A nanobody against a HicA family toxin, substitution by substitution

The starting design is a 120-residue nanobody (VHH) modelled against a mostly helical patch of a bacterial HicA family toxin, from a type II toxin-antitoxin system.

Target sequence: MKLPRDLSGTEVARRLARHYGYRVTRTRGSHMTVTLTARGEDHQVTVPRHRDVRIGTLNAIIADVAAFLGLPKQAVCDTLFG

Starting design: QVQLQESGGGLVQPGGSLRLSCAASGSISKINAMGWYRQAPGKQREQVATIFKNGILIYADSVKGRFTISRDNAKNTVYLQMNSLKPEDTAVYYCNAHFTLRNGEYGISWGQGTQVTVSS

Here is the predicted structure of the unmutated complex.
């Protein structure tokens, strides 16, 4: 799985909003929380506000979203960055 | 290979309704998600509604309360009931599916699109 290197946390959050409906629900310091509410359940993901989100952090975000949605990680990656 | 066939588009007056269908065929082990995107002339394609295998439903804010996505698992078919249609809903609507093939490989398919036109 090939991940982009030059995405800001804001851009990651924007793509999660655009394709899956996550919304920024909290911003504190160097991090923000994006939330998707489905089936009466809130799924929250912490996204760093950095100009360049580290690849390991981006991979963890994708894995977390994929697990909640019941998708392979590659499917989420392709949707967000393909 | 998986093919998606959309149907149900057309011309309708504001306030009217349409029901879109999309049937998946091919060597599918499971469908992980199915849904709809739309694209108006000169604009980027946008997500409209998606239903996931685990029961999660996602709607774009602009269609919440007016559109309803549903699925017939026996037919590998997804439906989009579009009520209270507005001129702003005019677009080509594309079915999208994420699936696992019988050989275990993951895949994504798009339909050819169906035109929805909302006009007086």
């Amino acid at each position: 799985m090939k991940l982009p290197r030059d995405l800001s946390g804001t851009e990651v959050a924007r793509r999660l909003a655009r394709h899956y409906g996550y919304r920024v629900t909290r911003t504190r310091g160097s991090h923000m929380t994006v939330t998707l509410t489905a089936r009466g359940e809130d799924h929250q993901v912490t996204v760093p506000r950095h100009r360049d989100v580290r690849i390991g952090t981006l991979n963890a975000i994708i894995a977390d979203v994929a697990a909640f949605l019941g998708l392979p990680k590659q499917a989420v990656c392709d949707t967000l960055f393909g | 290979q998986v093919q998606l066939q959309e149907s149900g588009g057309g011309l309708v007056q504001p306030g009217g309704s349409l029901r879109l269908s999309c049937a998946a065929s091919g060597s599918i082990s499971k469908i992980n998600a199915m849904g709809w995107y739309r694209q108006a002339p000169g604009k980027q394609r946008e997500q409209v509604a998606t239903i996931f295998k685990n029961g999660i439903l996602i709607y774009a804010d602009s269609v919440k309360g007016r559109f309803t996505i549903s699925r017939d698992n026996a037919k590998n078919t997804v439906y989009l009931q579009m009520n209270s249609l507005k001129p702003e809903d005019t677009a080509v609507y594309y079915c999208n599916a994420h699936f696992t093939l019988r050989n275990g490989e993951y895949g994504i398919s798009w339909g050819q699109g169906t035109q929805v036109t909302v006009s007086s």

Numbering runs sequentially along each chain, without an antibody scheme. In the binder's CDR2, F52, I56 and I58 cover a largely hydrophobic target surface formed by Y20, A38, F68, L69 and L71, while N54 hydrogen-bonds to the target backbone. CDR3 residues H98, Y106 and I108 rest on the target's Q74, A75 and D78. Framework residues Y37, Q44 and R45 hydrogen-bond to target R18 or H19, and the binder's D61 forms a salt bridge with target R23.

All structures and effects on binding here are computed, not measured. Each mutant is made from, and compared with, the working design, meaning the best so far. Substitutions are always in the binder.

Q: Should I expect F52E, I56V and I58V to leave binding intact, or change it?

A: Change it, much for the worse, with no reliable pose predicted. F52 lies against target Y20, L69 and L71, and both isoleucines cover neighbouring surface. Putting a charge on that hydrophobic patch while shortening its flanking side chains plausibly undoes the packing, though the three effects cannot be separated.

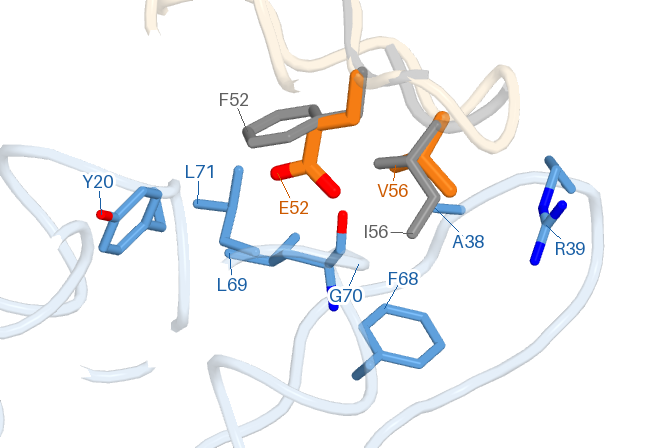
F52E and I56V laid onto the earlier pose near target Y20, F68, L69 and L71, with old side chains gray, new ones orange and target residues blue. Throughout, dashed lines are the polar contacts of just the one model drawn; only those that persist from model to model count as bonds in the text.

Q: What is the verdict on F52H with N54Y: a help, a hindrance, or neither?

A: A large predicted hindrance, and the complex becomes uncertain. Histidine is smaller and more polar than the phenylalanine it replaces. Tyrosine may be too bulky where N54 hydrogen-bonds to the backbone of target F68 and L69.

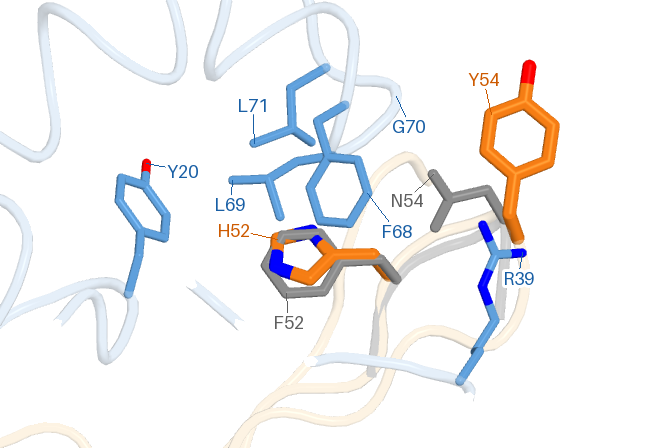
N54Y and F52H laid onto the earlier pose beside target Y20, F68, L69 and L71.

Q: I'm deciding whether to order the K30R, N32Y mutant. Is it predicted to bind better or worse?

A: Far better, and it becomes the working design. In CDR1, N32 only grazes target L71 and P72, whereas Y32 settles against P72. Aromatic rings stack well on proline, making this the likelier source of the gain. Position 30 has no lasting contact either way, but is not tested alone.

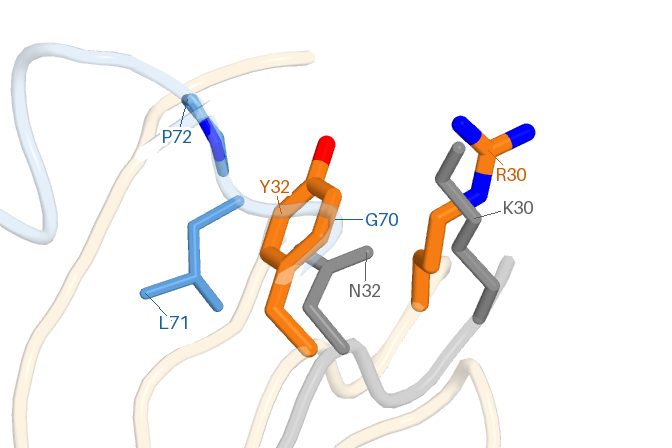
N32Y and K30R, with target G70, L71 and P72.

Q: Is predicted binding preserved, improved, or reduced following Y32I and Y106L?

A: Sharply reduced, with no dependable placement. The mutant gives up the ring on target P72 and the CDR3 ring on target Q74 and A75. Branched side chains remain hydrophobic but probably cannot supply the same broad, flat faces.

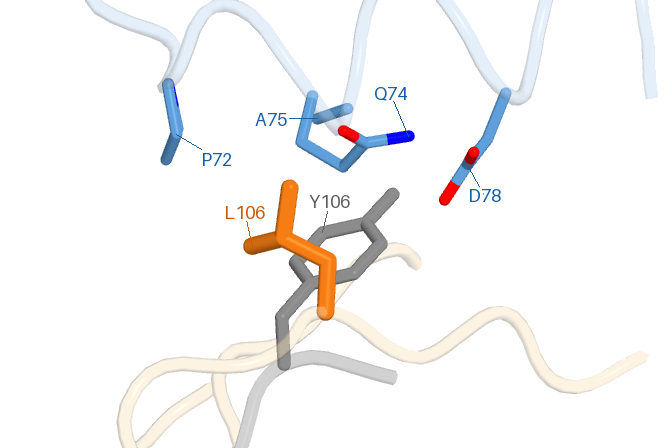
Y106L beside target P72, Q74, A75 and D78.

Q: Would you expect F52L with Y106H to alter binding?

A: Yes, the prediction is much worse, and no clear binding arrangement emerges. Leucine offers the target's hydrophobic patch less surface than F52, and histidine has less reach along target Q74 and A75 than Y106. Either loss could matter.

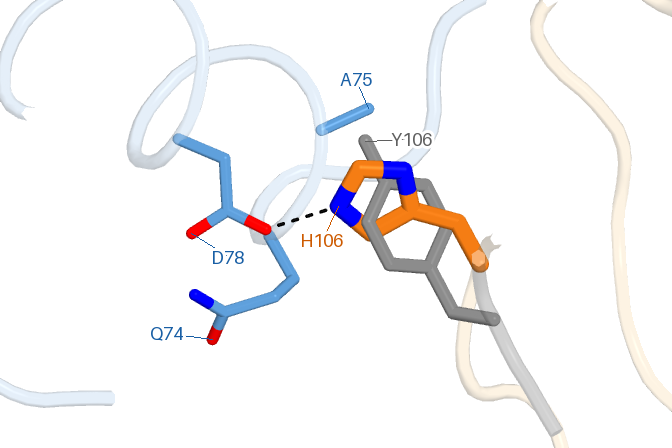
Y106H beside target Q74, A75 and D78.

Q: Do T100R and I108S help, hinder, or do neither?

A: They hinder greatly in the prediction, leaving the pose unresolved. T100 has no regular target contact, while I108 leans on target D78. A long, charged arginine might disturb CDR3, and serine offers little to pack with, but the contacts do not settle the cause.

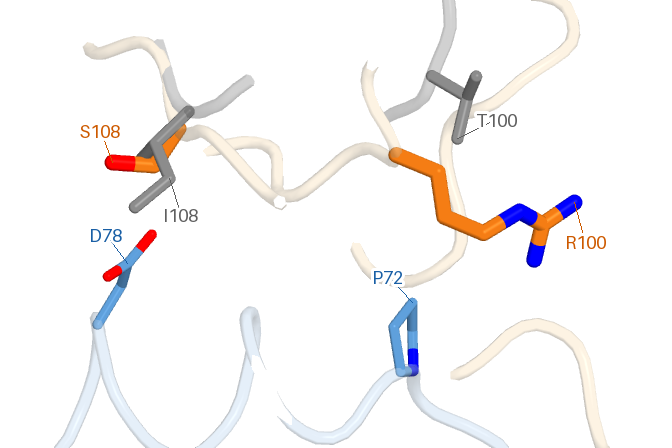
I108S and T100R laid onto the earlier pose, with target P72 and D78.

Q: Suppose I order the I31M, L57I, N103S mutant. Should it bind better or worse?

A: Better, as modelled, and all three substitutions are carried forward. They lie in CDR1, CDR2 and CDR3 respectively, and none of these positions touches the target consistently before or after. The contacts do not explain this gain.

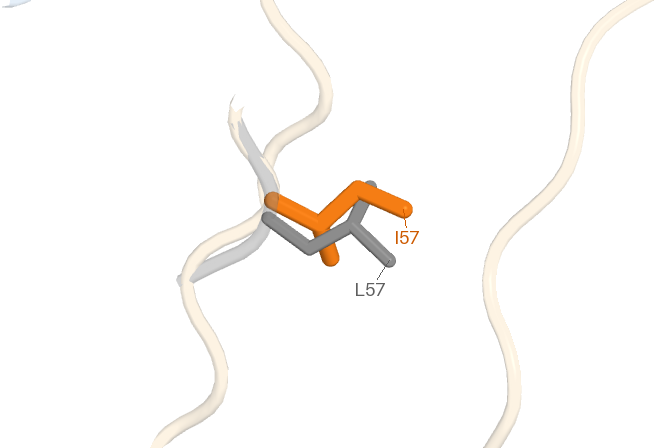
L57I, with no target residue close enough to be drawn.

Q: After I58V and Y106M, is binding preserved, improved, or reduced?

A: Reduced, in the model, although the binder still docks. V58 retains the contact with target Y20 and adds L36. M106 keeps target Q74 and A75 and also reaches P72. Touching more residues need not mean a better fit: flexible methionine may stand in poorly for a rigid ring, or valine may pack more loosely.

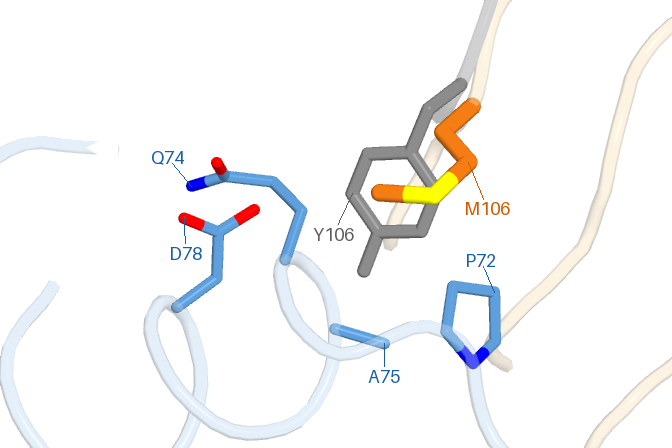
Y106M beside target P72, Q74, A75 and D78.

Q: Should I expect Y32W, N54W and H98I to leave binding as it is?

A: No, predicted binding falls steeply. W32 still rests on target P72, but W54 loses the hydrogen bonds to target R39, F68 and L69, only brushing R39 and G70. I98 keeps contact with target A75 but cannot make the hydrogen bond that H98 has to target T79 in the working design.

The framework contacts shift too: R45 loses its bond to target R18, while Q44 gains one to target R14. The pattern suggests that hydrophobic bulk does not replace well-placed polar groups.

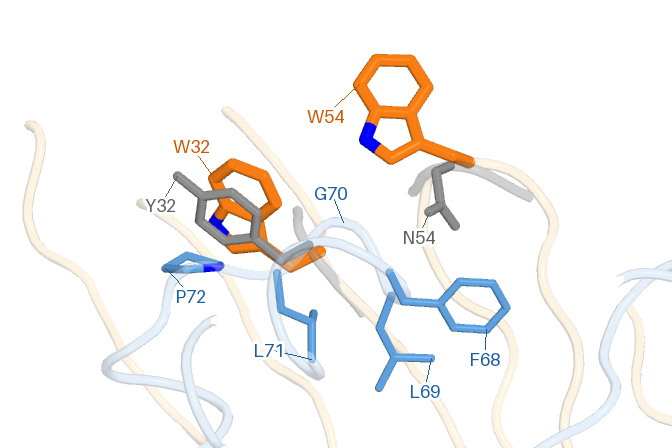
N54W and Y32W beside target F68, L69, G70, L71 and P72.

Q: Could you give me a verdict on N54D, I56V and Y106I?

A: A severe hindrance, by prediction, with no trustworthy pose. Aspartate lacks the amide NH2 that lets N54 donate to backbone carbonyls. Valine shortens the side chain covering target A38, F68 and L69, and isoleucine removes the ring from target Q74 and A75. The losses may add up.

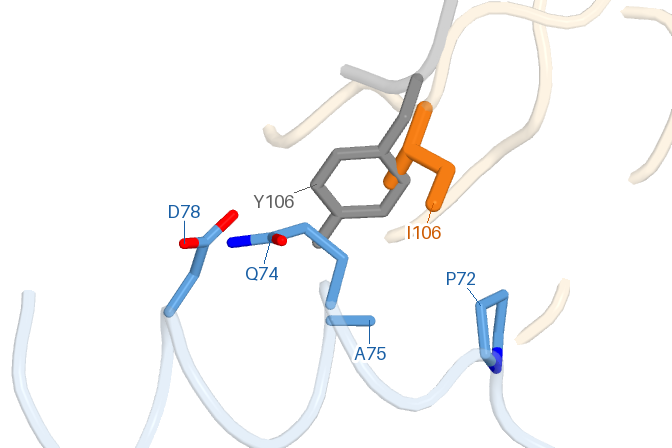
Y106I beside target P72, Q74, A75 and D78.

Q: If I order G55S with I108E, is it expected to bind better or worse than the working design?

A: Neither, it is about the same, and the working design stays. Position 55 just skims target R39 as glycine or serine. E108 replaces packing on target D78 with a nearby like charge, which would normally repel. The lack of a net cost suggests that the isoleucine's packing is dispensable.

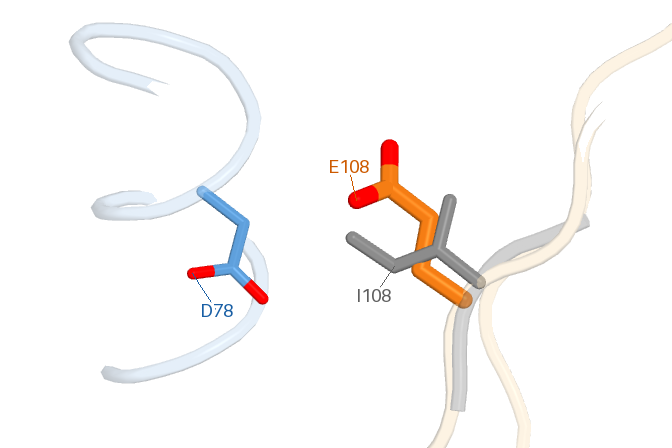
I108E next to target D78.

Q: Is modelled binding preserved, improved, or reduced with N54D and I108F?

A: Reduced. F108 lies against target D78 as isoleucine does. D54 keeps its backbone hydrogen bond to target R39 but loses those to the backbone of F68 and L69. That points to the missing side-chain donor, though phenylalanine may contribute.

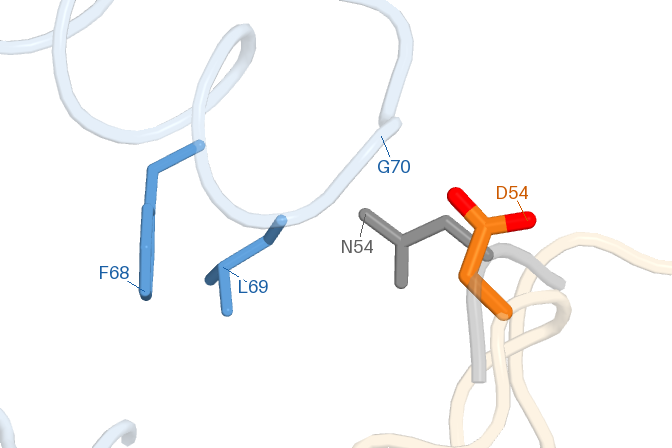
N54D beside target F68, L69 and G70.

Q: Am I to expect any change from Y32P, F52V and G55N?

A: Yes, a large predicted drop, with no settled placement. The aromatic rings on target P72 and on target Y20, L69 and L71 both give way to much smaller side chains. Proline, and the loss of flexible G55, could also reshape their loops.

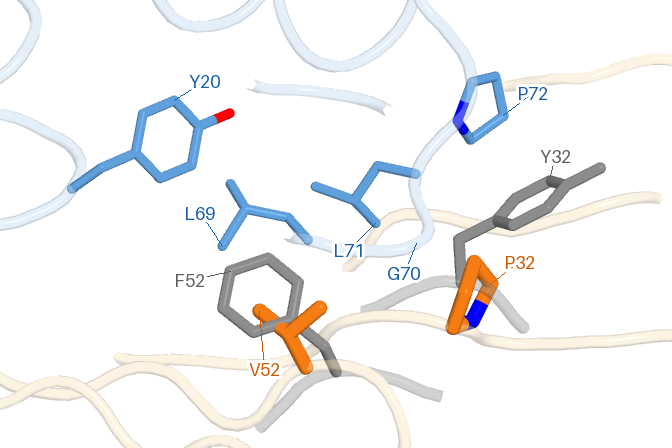
F52V and Y32P beside target Y20, L69, L71 and P72.

Q: Are Y32L, F52K and G55S a help, a hindrance, or neither?

A: A major hindrance in the model, which finds no convincing pose. Leucine replaces the ring on target P72, and lysine brings a charge to the hydrophobic patch. G55S has already appeared in a mutant with no net cost, so suspicion falls on the other two.

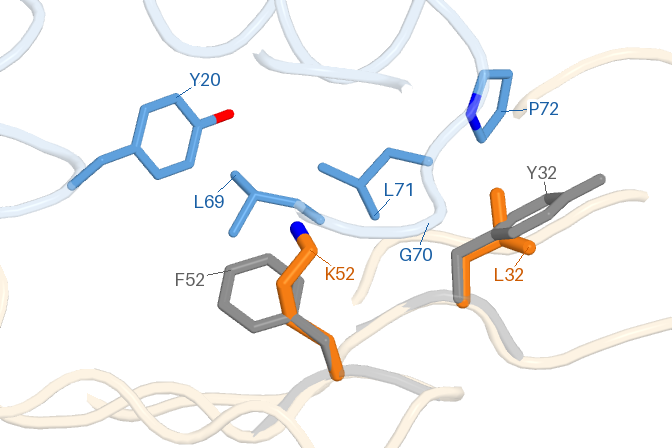
F52K and Y32L laid onto the earlier pose near target Y20, L69, L71 and P72.

Q: I'm considering the N54G, I56F, Y106D mutant. Does predicted binding rise or fall?

A: It falls a long way, and the docking is uncertain. Glycine removes the amide that bonds to the target backbone, and phenylalanine may crowd the space I56 fills. Aspartate swaps the ring at 106 for a negative charge near target D78. Any of these could be responsible.

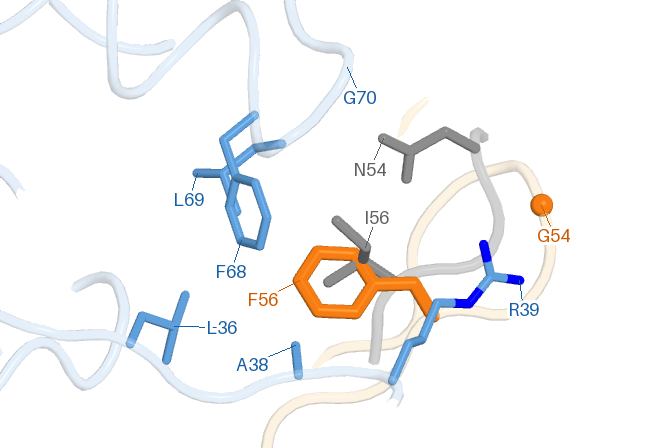
I56F and N54G beside target L36, A38, R39, F68 and L69.

Q: Following F52Y and I108N, is predicted binding preserved, improved, or reduced?

A: Improved, and both substitutions are kept. Y52 contacts the same target residues as phenylalanine, Y20, L69 and L71, consistent with a need for the six-membered ring. N108 hardly reaches target D78. The contacts show no new interaction to explain the gain, and neither substitution is tested alone.

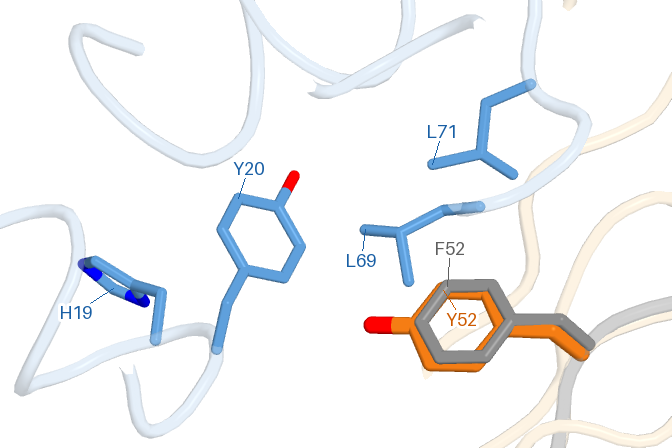
F52Y beside target H19, Y20, L69 and L71.

That mutant is the best design overall, with a confidently modelled interface and far better predicted binding than the start. It carries K30R, I31M, N32Y, F52Y, L57I, N103S and I108N.

Final design: QVQLQESGGGLVQPGGSLRLSCAASGSISRMYAMGWYRQAPGKQREQVATIYKNGIIIYADSVKGRFTISRDNAKNTVYLQMNSLKPEDTAVYYCNAHFTLRSGEYGNSWGQGTQVTVSS

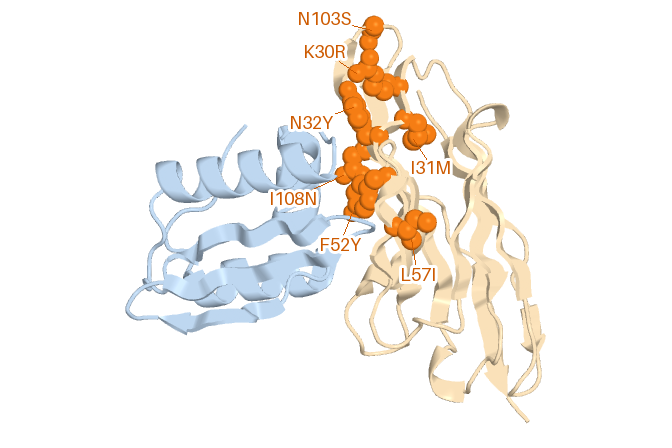
The whole final complex, with the target pale blue, the binder pale orange and side chains that differ from the start as orange spheres.

Q: What does this target want from a binder?

A: The predictions favor three aromatic contacts: tyrosine at binder position 32 on target L71 and P72, tyrosine or phenylalanine at 52 on target Y20, L69 and L71, and tyrosine at 106 along target Q74 and A75. In the final model, Y106 also hydrogen-bonds to target D78.

Around these, they favor isoleucines at 56 and 58 for hydrophobic cover, a compact donor, N54, for the backbone of target F68 and L69, and H98 for target A75 and T79. Framework Y37, Q47 and R45, never varied here, hold target H19 and R18. Position 108 looks more forgiving and can be polar.

The predictions argue against small, aliphatic or charged replacements for the three rings, losing the amide at 54, and resizing the side chain at 56. Since every mutant combines substitutions, these preferences are inferences from the overall pattern.